# A minibinder against cytochrome c'

Target, cytochrome c': QTDVIAQRKAILKQMGEATKPIAAMLKGEAKFDQAVVQKSLAAIADDSKKLPALFPADSKTGGDTAALPKIWEDKAKFDDLFAKLAAAATAAQGTIKDEASLKANIGGVLGNCKSCHDDFRAKKS

Starting binder: NAALEDALERLSFMVKLHLAMPGDIDEDAQSFLNMLKRNGVEPDEETKRRLSEHFDDMLAEGSEKEKEYIEEAKRRFMAFLERAMQ

Predicted starting complex, target first:
Amino acid sequence: QTDVIAQRKAILKQMGEATKPIAAMLKGEAKFDQAVVQKSLAAIADDSKKLPALFPADSKTGGDTAALPKIWEDKAKFDDLFAKLAAAATAAQGTIKDEASLKANIGGVLGNCKSCHDDFRAKKS
Amino acid sequence: NAALEDALERLSFMVKLHLAMPGDIDEDAQSFLNMLKRNGVEPDEETKRRLSEHFDDMLAEGSEKEKEYIEEAKRRFMAFLERAMQ
């Protein structure tokens, strides 16, 4: 369905945008900002909870060329990765309060993002 | 040099971020050079040696899936640094 494909594209885009302020802080391009980190982590957690339902079997084809067929071949693993990402983002909200704790604790969030992309997203050079 | 080591730590996060959310290596390499300039770290042979060593450490710890990206990042960051040395 084109409607559900548009929804998952929008949420994936929103997740990507939510990581940008955190990335800037980690790279030293922006100063640590607790409110911004909390907002970004909340958005990542919420979006991660929504995404599994946006990949029903009847949306395997259509307008989303970035989604690998493996998602539907191994949907339980796909859903589990997003559950883990949501949990990691929520846990990071509880542990990140300054730049030092951001550096020490953001790895679980980034690792879960990487795991999903490694297995379920078409690579671009 | 504490400023160089801080910049290298930030570079490690740039690599981790690209592994999680692919982006533009050249933007990150330029950002790294700008950070060195802001902090008074000259793009000289010692900086080049330390940067290469830092990438080699990341390669030694990376998985097979990560190595291809880290090798490409090393090539691009080193090229940017070498241009700045001229």

Nothing here is measured: all structures and outcomes are computational predictions.

## Helix 1 and the hydrophobic patch

The first variant is Leu17→Ile + Leu81→Ile. Binder Leu17, in helix 1, rests against target Ala23, Leu26, Lys27 and Leu110, while Leu81, in helix 4, has no steady contact. No effect on affinity is expected, and the starting binder remains the working design. Ile17 meets the same residues, suggesting that either aliphatic side chain fits, although binder Glu66 loses its contacts with target Lys114.

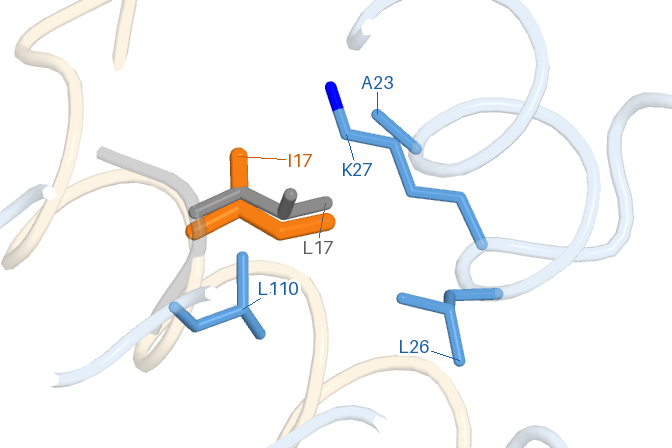
Leu17→Ile, with the old side chain in gray, the new one in orange, and target Ala23, Leu26, Lys27 and Leu110 in blue. Dashes in these pictures mark polar contacts in a single prediction; the text goes by what most predictions agree on, which may be fewer bonds.

Asn1→Gly + Leu17→Ile pairs the same helix 1 substitution with one at the binder's N-terminus, which has no lasting target contact. In the modelled complex this variant enhances affinity, and it becomes the working design. Ile17 keeps leucine's partners and Gly1 gains none, so the contacts do not explain the improvement.

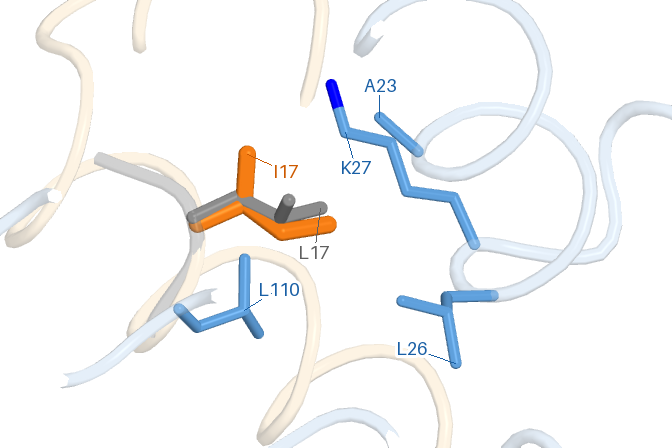
Leu17→Ile beside target Ala23, Leu26, Lys27 and Leu110.

Next comes Phe13→Tyr + Ile17→Tyr + Leu19→Glu + Arg38→Gln. On either side of Ile17, Phe13 lies against target Leu26 and Lys103, and Leu19 against target Lys114; Arg38, in helix 2, grazes target Gly28. With these substitutions, the binder is predicted to bind worse. The pose shifts, and Tyr17 leaves target Ala23, Leu26 and Lys27 to sit on Gly107 and Leu110. Tyr13 hydrogen-bonds to the target Lys103 backbone. Glu19 forms a salt bridge with target Lys114 and a backbone hydrogen bond to His117, but nears the like-charged Asp118. A ring at position 17 may be too bulky, though its effect is not isolated.

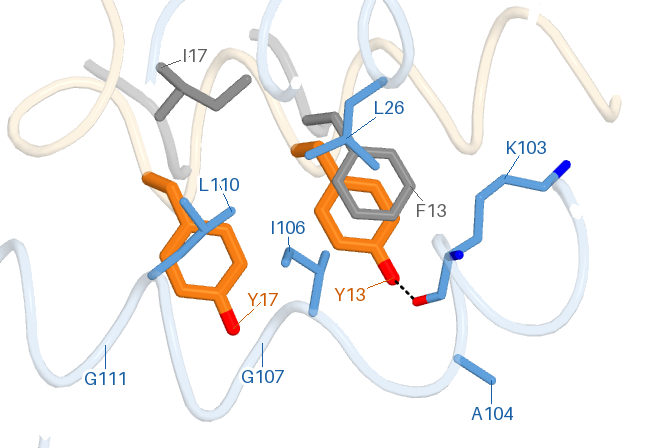
Phe13→Tyr + Ile17→Tyr among target Leu26, Lys103, Gly107 and Leu110.

## Helix 4 and the surface around target Lys114

Glu66→Asp shortens a helix 4 side chain that both leans on target Lys114 and pairs with its charge. The predicted outcome for binding is no change, and the working design stays. Asp66 keeps the salt bridge without the packing, which suggests that the packing adds little.

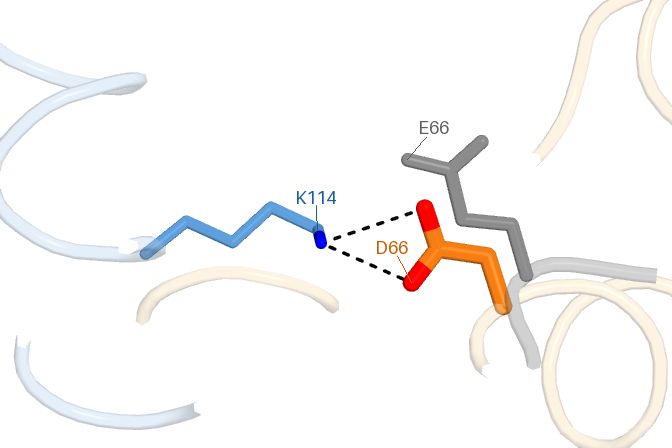
Glu66→Asp opposite target Lys114.

Lys16→Met + Glu66→Asp repeats that substitution and alters binder Lys16, a helix 1 residue with no steady target partner. This variant probably binds as strongly as the working design and is not kept. Met16 and binder Ala20 now reach target Leu110 while Ile17 loses it, so hydrophobic contact may simply be redistributed.

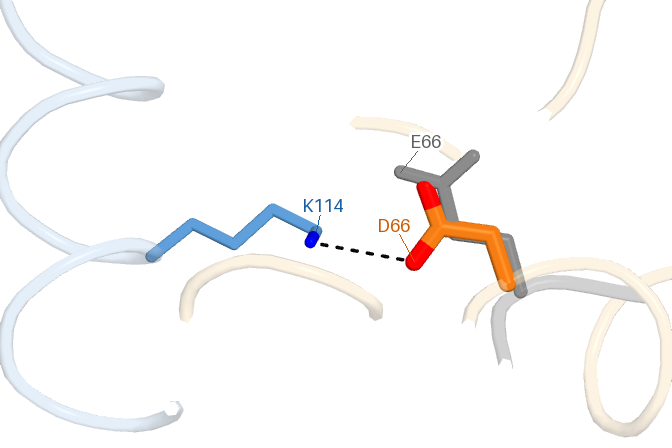
Glu66→Asp with target Lys114.

In Phe13→Tyr + Ala20→Trp + Arg38→Asn + Arg83→Glu, Phe13 starts on target Leu26 and Lys103, and Arg38 beside target Gly28. Ala20, ending helix 1, touches target Lys114 and hydrogen-bonds through its backbone to His117; binder Arg83, in helix 4, has no steady contact. Binding is expected to decrease sharply relative to the working design. Tyr13 keeps the same neighbors, but Trp20 spreads over target Ile106, Gly107 and Leu110, its backbone now bonding to that of Lys114. Binder Arg10 also loses its hydrogen bond to target Met25. Accommodating the large indole may disturb the whole helix.

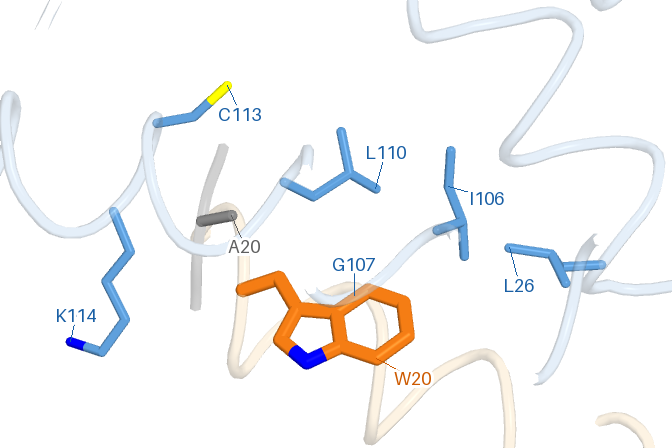
Ala20→Trp amid target Leu26, Ile106, Gly107, Leu110, Cys113 and Lys114.

Arg83→Glu alone reverses a charge away from the interface. No effect on affinity is expected, and Arg83 stays. Glu83 finds no partner, although binder Ala20 picks up target Leu110 and binder Met21 picks up target His117. The previous decline therefore probably involves the other substitutions.

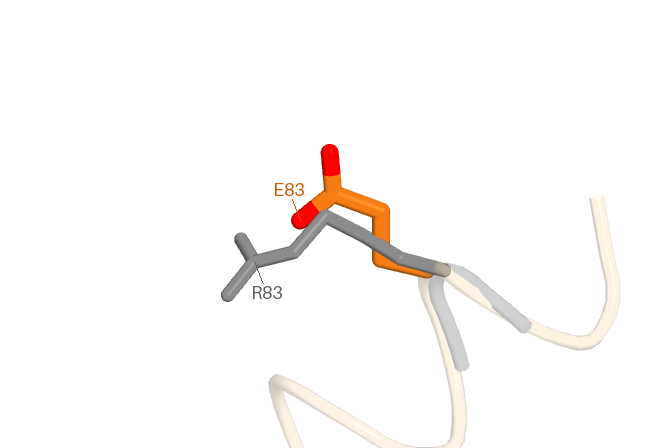
Arg83→Glu, with no target residue near enough to draw.

## Helix 1 and the loop that follows it

Glu9→Tyr + Met21→His replaces a helix 1 glutamate, which lies along target Lys103 in a salt bridge, and a loop methionine resting on target Thr19. In the modelled complex this variant greatly reduces affinity. The binder can no longer be placed reliably, so new contacts are unknown. Losing the charge pair or making the loop more polar could be responsible.

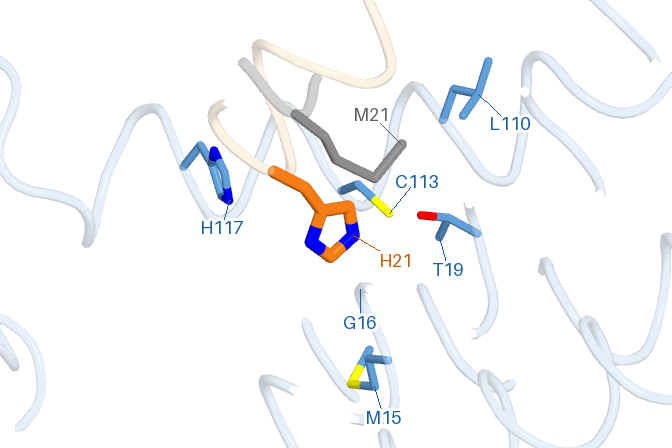
Met21→His near target Met15, Gly16, Thr19, Leu110, Cys113 and His117.

Arg10→Asp changes a helix 1 arginine that hydrogen-bonds to the backbone of target Met25 and Leu26, lies across Lys27 and Gly28, and forms a salt bridge with Glu99, despite the nearby positive Lys103. If this substitution is made, the binder is predicted to bind far worse. No dependable pose emerges. Short, negative aspartate cannot donate hydrogen bonds to backbone carbonyls and would probably repel target Glu99. As the only substitution, it points to Arg10 as an anchor.

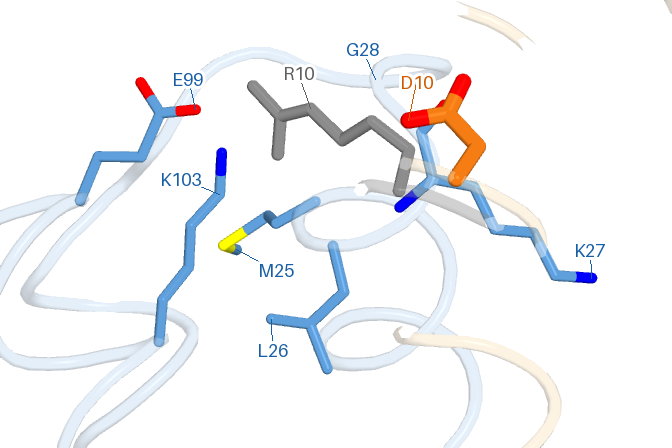
Arg10→Asp with target Met25, Leu26, Lys27, Gly28, Glu99 and Lys103.

Arg10→Tyr + Pro22→Tyr changes the same arginine and a loop proline that brushes target Arg121. The computed outcome for binding is a steep decline, with the binder's placement uncertain. Tyrosine offers bulk and a hydroxyl but no positive charge, so it probably cannot replace arginine's network; the loop substitution may also contribute.

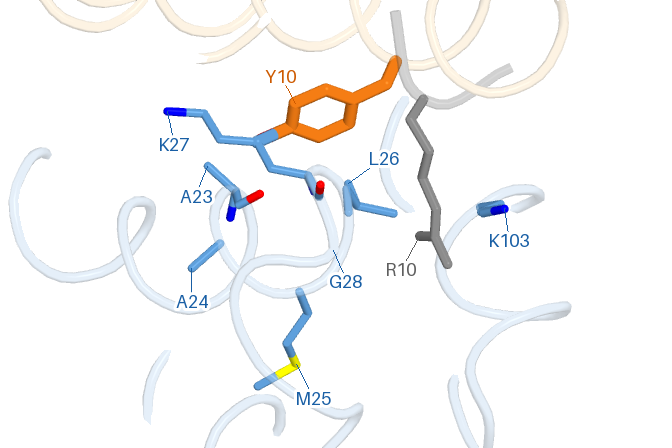
Arg10→Tyr beside target Ala23 through Gly28 and Lys103.

Phe13→Asp + Leu19→Asp + Met35→Asp + Lys65→Leu alters the helix 1 residues covering target Leu26, Lys103 and Lys114. Binder Met35, in helix 2, and Lys65, in helix 4, only skim target Lys27 and Asp118, respectively. This variant is predicted to bind much less strongly, and it yields no trustworthy pose. Aspartates likely strip away nonpolar packing while introducing charges that are costly to bury.

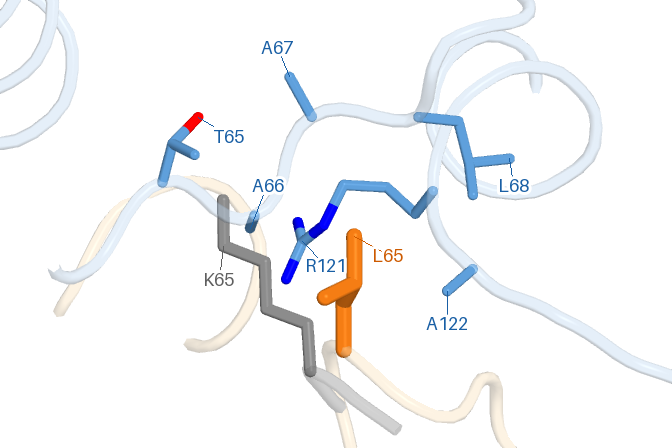
Lys65→Leu, with the old binder laid onto the new pose, near target Thr65 through Leu68, Arg121 and Ala122.

Ala20→Pro + Met21→Phe + Asp28→Asn + Arg38→Lys spans the loop. Ala20 contacts target Lys114 and His117, and Met21 target Thr19. In helix 2, Asp28 pairs with target Lys27 near the like-charged Glu29, and Arg38 grazes target Gly28. Binding is expected to fall far below that of the working design. Without a reliable pose the cause is unclear, but proline may distort the end of helix 1, and asparagine cannot keep the salt bridge.

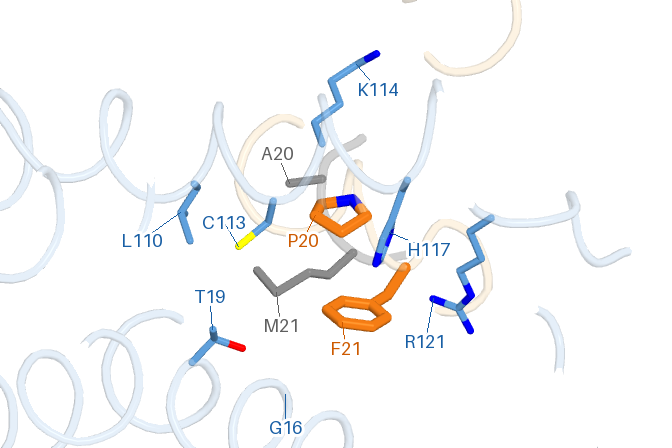
Ala20→Pro + Met21→Phe around target Thr19, Leu110, Cys113, Lys114 and His117.

## Helix 2 and the neighboring helices

In His18→Gly + Met35→Ala + Asn39→Gly + Glu66→Asp, neither His18 (helix 1) nor Asn39 (helix 2) starts with a steady contact. Met35 skims target Lys27, and Glu66 pairs with target Lys114. The predicted effect on affinity is beneficial, and all four substitutions enter the working design. Asp66 retains the salt bridge, while the other new residues have no lasting target contact. Since Glu66→Asp alone appears neutral, the smaller side chains may help the helices settle, but the contacts do not show why.

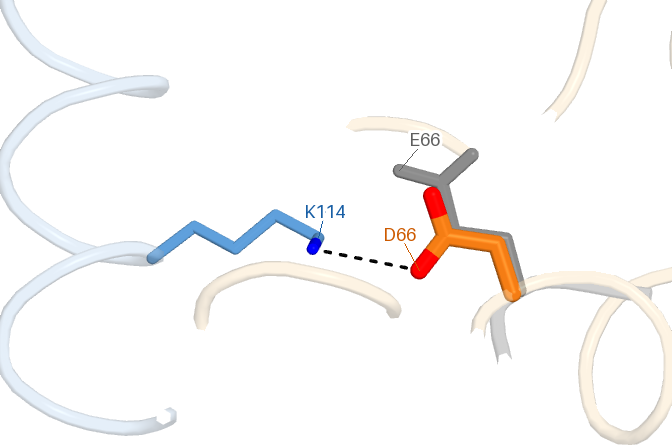
Glu66→Asp facing target Lys114.

Asp6→Glu + Asp28→Gln changes two aspartates: Asp6 in helix 1 pairs with target Lys103, and Asp28 with target Lys27. In the modelled complex this is a strongly affinity-reducing change. Glu6 keeps its salt bridge but approaches target Glu99, while Gln28 has no steady partner. Binder Glu9, Arg10 and Ala20 each lose packing, although Met21 and Lys65 gain contacts. Added repulsion and the missing salt bridge could both matter.

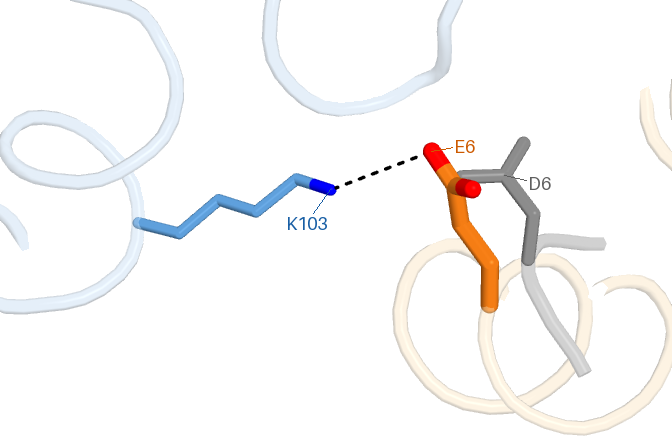
Asp6→Glu next to target Lys103.

Phe13→Tyr + Lys16→Gln + Lys48→Arg + Asp57→Ser alters the ring on target Leu26 and Lys103, plus three binder residues without steady contacts, the last two in helix 3. With these substitutions, the binder is predicted to bind worse. Tyr13 adds a hydrogen bond to the target Lys103 backbone and Gln16 just reaches target Leu110, but binder Ile17 slips off target Leu26. The new bond may not repay the cost of taking a hydroxyl out of water.

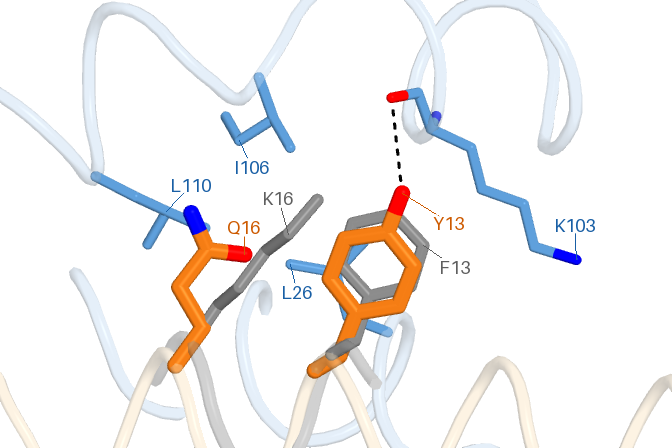
Phe13→Tyr + Lys16→Gln with target Leu26, Lys103, Ile106 and Leu110.

Ser31→Thr changes a helix 2 serine that hydrogen-bonds to target Glu29. The computed outcome for binding is a slight improvement, and Thr31 joins the working design. It preserves the hydrogen bond and also rests against Glu29, so the added methyl group probably gives a closer fit.

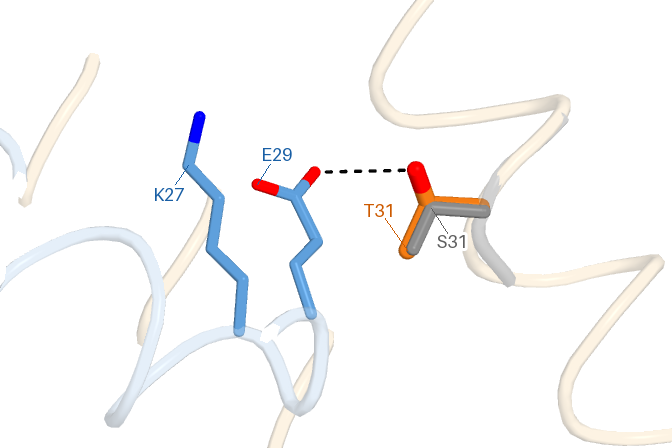
Ser31→Thr beside target Lys27 and Glu29.

Arg10→Asn + Met21→Leu + Asp28→Glu + Thr31→Arg changes the arginine bonded to target Met25, Leu26 and Glu99, along with the binder's partners for target Thr19, Lys27 and Glu29. This variant is predicted to bind much less strongly, and its pose is unresolved. Losing Arg10 is a likely cause, consistent with the other replacements there, though not isolated here.

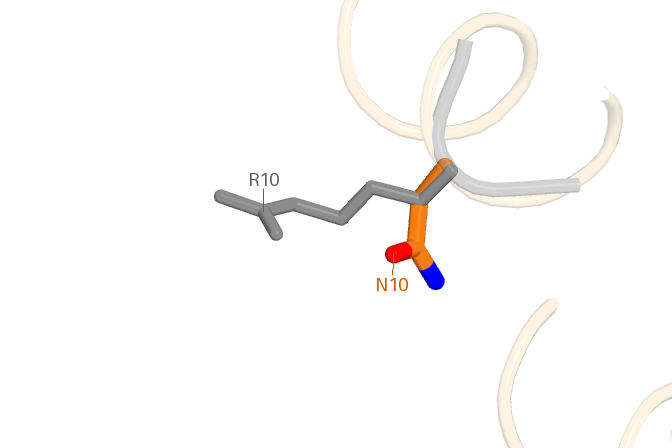
Arg10→Asn, with the old binder laid onto the new pose and no target residue near enough to draw.

In Glu5→Asp + Phe13→Tyr + Thr31→Ser + Gly39→Lys, Phe13 starts against target Leu26 and Lys103, and Thr31 against target Glu29. Binder Glu5 (helix 1) and Gly39 (helix 2) have no steady partners. Binding is expected to decrease relative to the working design. Tyr13 again bonds to the target Lys103 backbone, Ser31 keeps only its hydrogen bond, and binder Lys65 loses a salt bridge with target Asp118. Undoing Thr31 probably costs a little, and tyrosine may add to the loss.

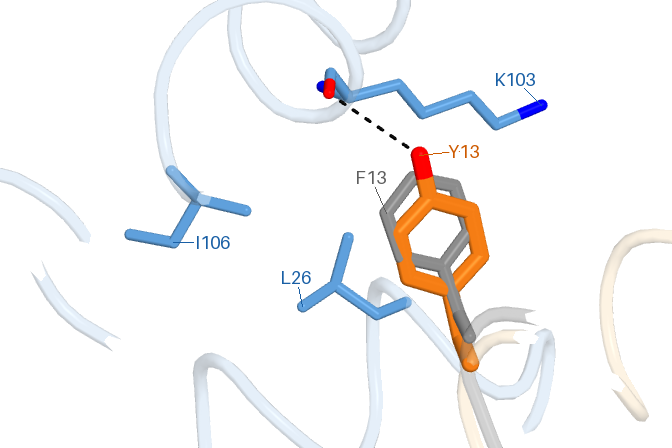
Phe13→Tyr against target Leu26, Lys103 and Ile106.

Lys16→Met + Pro22→Gly changes helix 1 and loop residues that have no steady target contact in the working design. No effect on affinity is expected, and neither substitution is kept. Met16 again reaches target Leu110, but binder Glu9, Arg10 and Thr31 lose packing on target Lys103, Lys27 and Glu29, respectively, perhaps cancelling the gain.

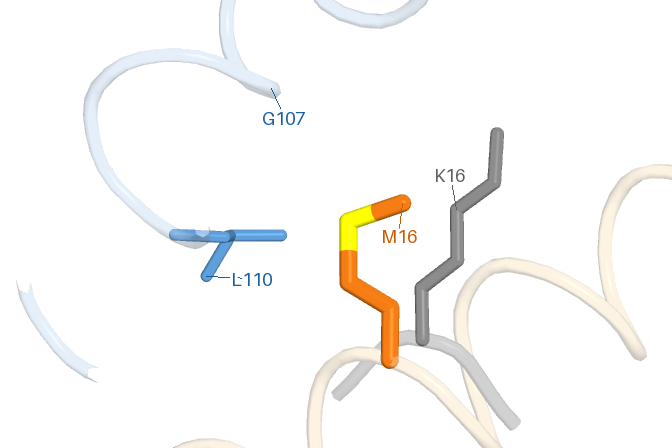
Lys16→Met near target Gly107 and Leu110.

## The whole interface

The best design overall carries Asn1→Gly + Leu17→Ile + His18→Gly + Ser31→Thr + Met35→Ala + Asn39→Gly + Glu66→Asp. It is predicted to bind far better than the starting binder, with a confidently modelled interface.

Final binder: GAALEDALERLSFMVKIGLAMPGDIDEDAQTFLNALKRGGVEPDEETKRRLSEHFDDMLAEGSEKDKEYIEEAKRRFMAFLERAMQ

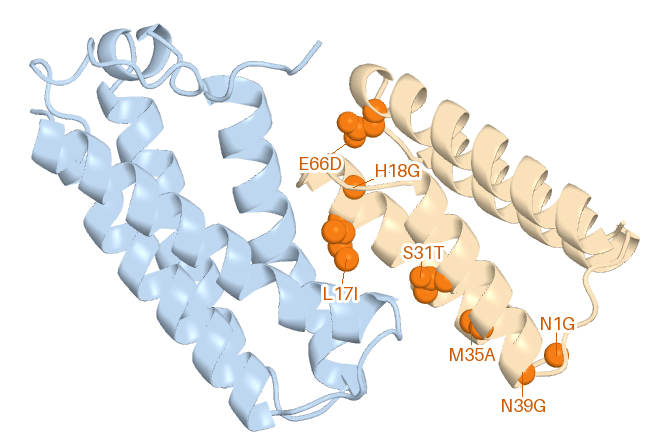
The final complex, with the target in pale blue, the binder in pale orange and side chains that differ from the start as orange spheres.

The predictions most clearly favor arginine at binder position 10, reaching target Glu99 and the backbone of Met25 and Leu26. Beside it they favor a nonpolar helix face: Phe13, Met14 and an aliphatic residue at 17 covering target Ala23, Leu26, Lys27 and Leu110. Binder Leu19, a small Ala20 and Met21 extend that face toward target Lys114, His117 and Thr19.

Around this core, the favored design sets acidic residues at binder positions 9, 28 and 66 against target Lys103, Lys27 and Lys114, respectively, with either acid serving at 66. Binder Lys65 pairs with target Asp118, and threonine at 31 is slightly preferred to serine against target Glu29.

Above all, the predictions argue against replacing Arg10. They also disfavor tyrosine at 13 or 17, acids at 13 or 19, tryptophan or proline at 20, replacing Met21, and removing the charge at 9 or 28, though that evidence comes only from combined substitutions.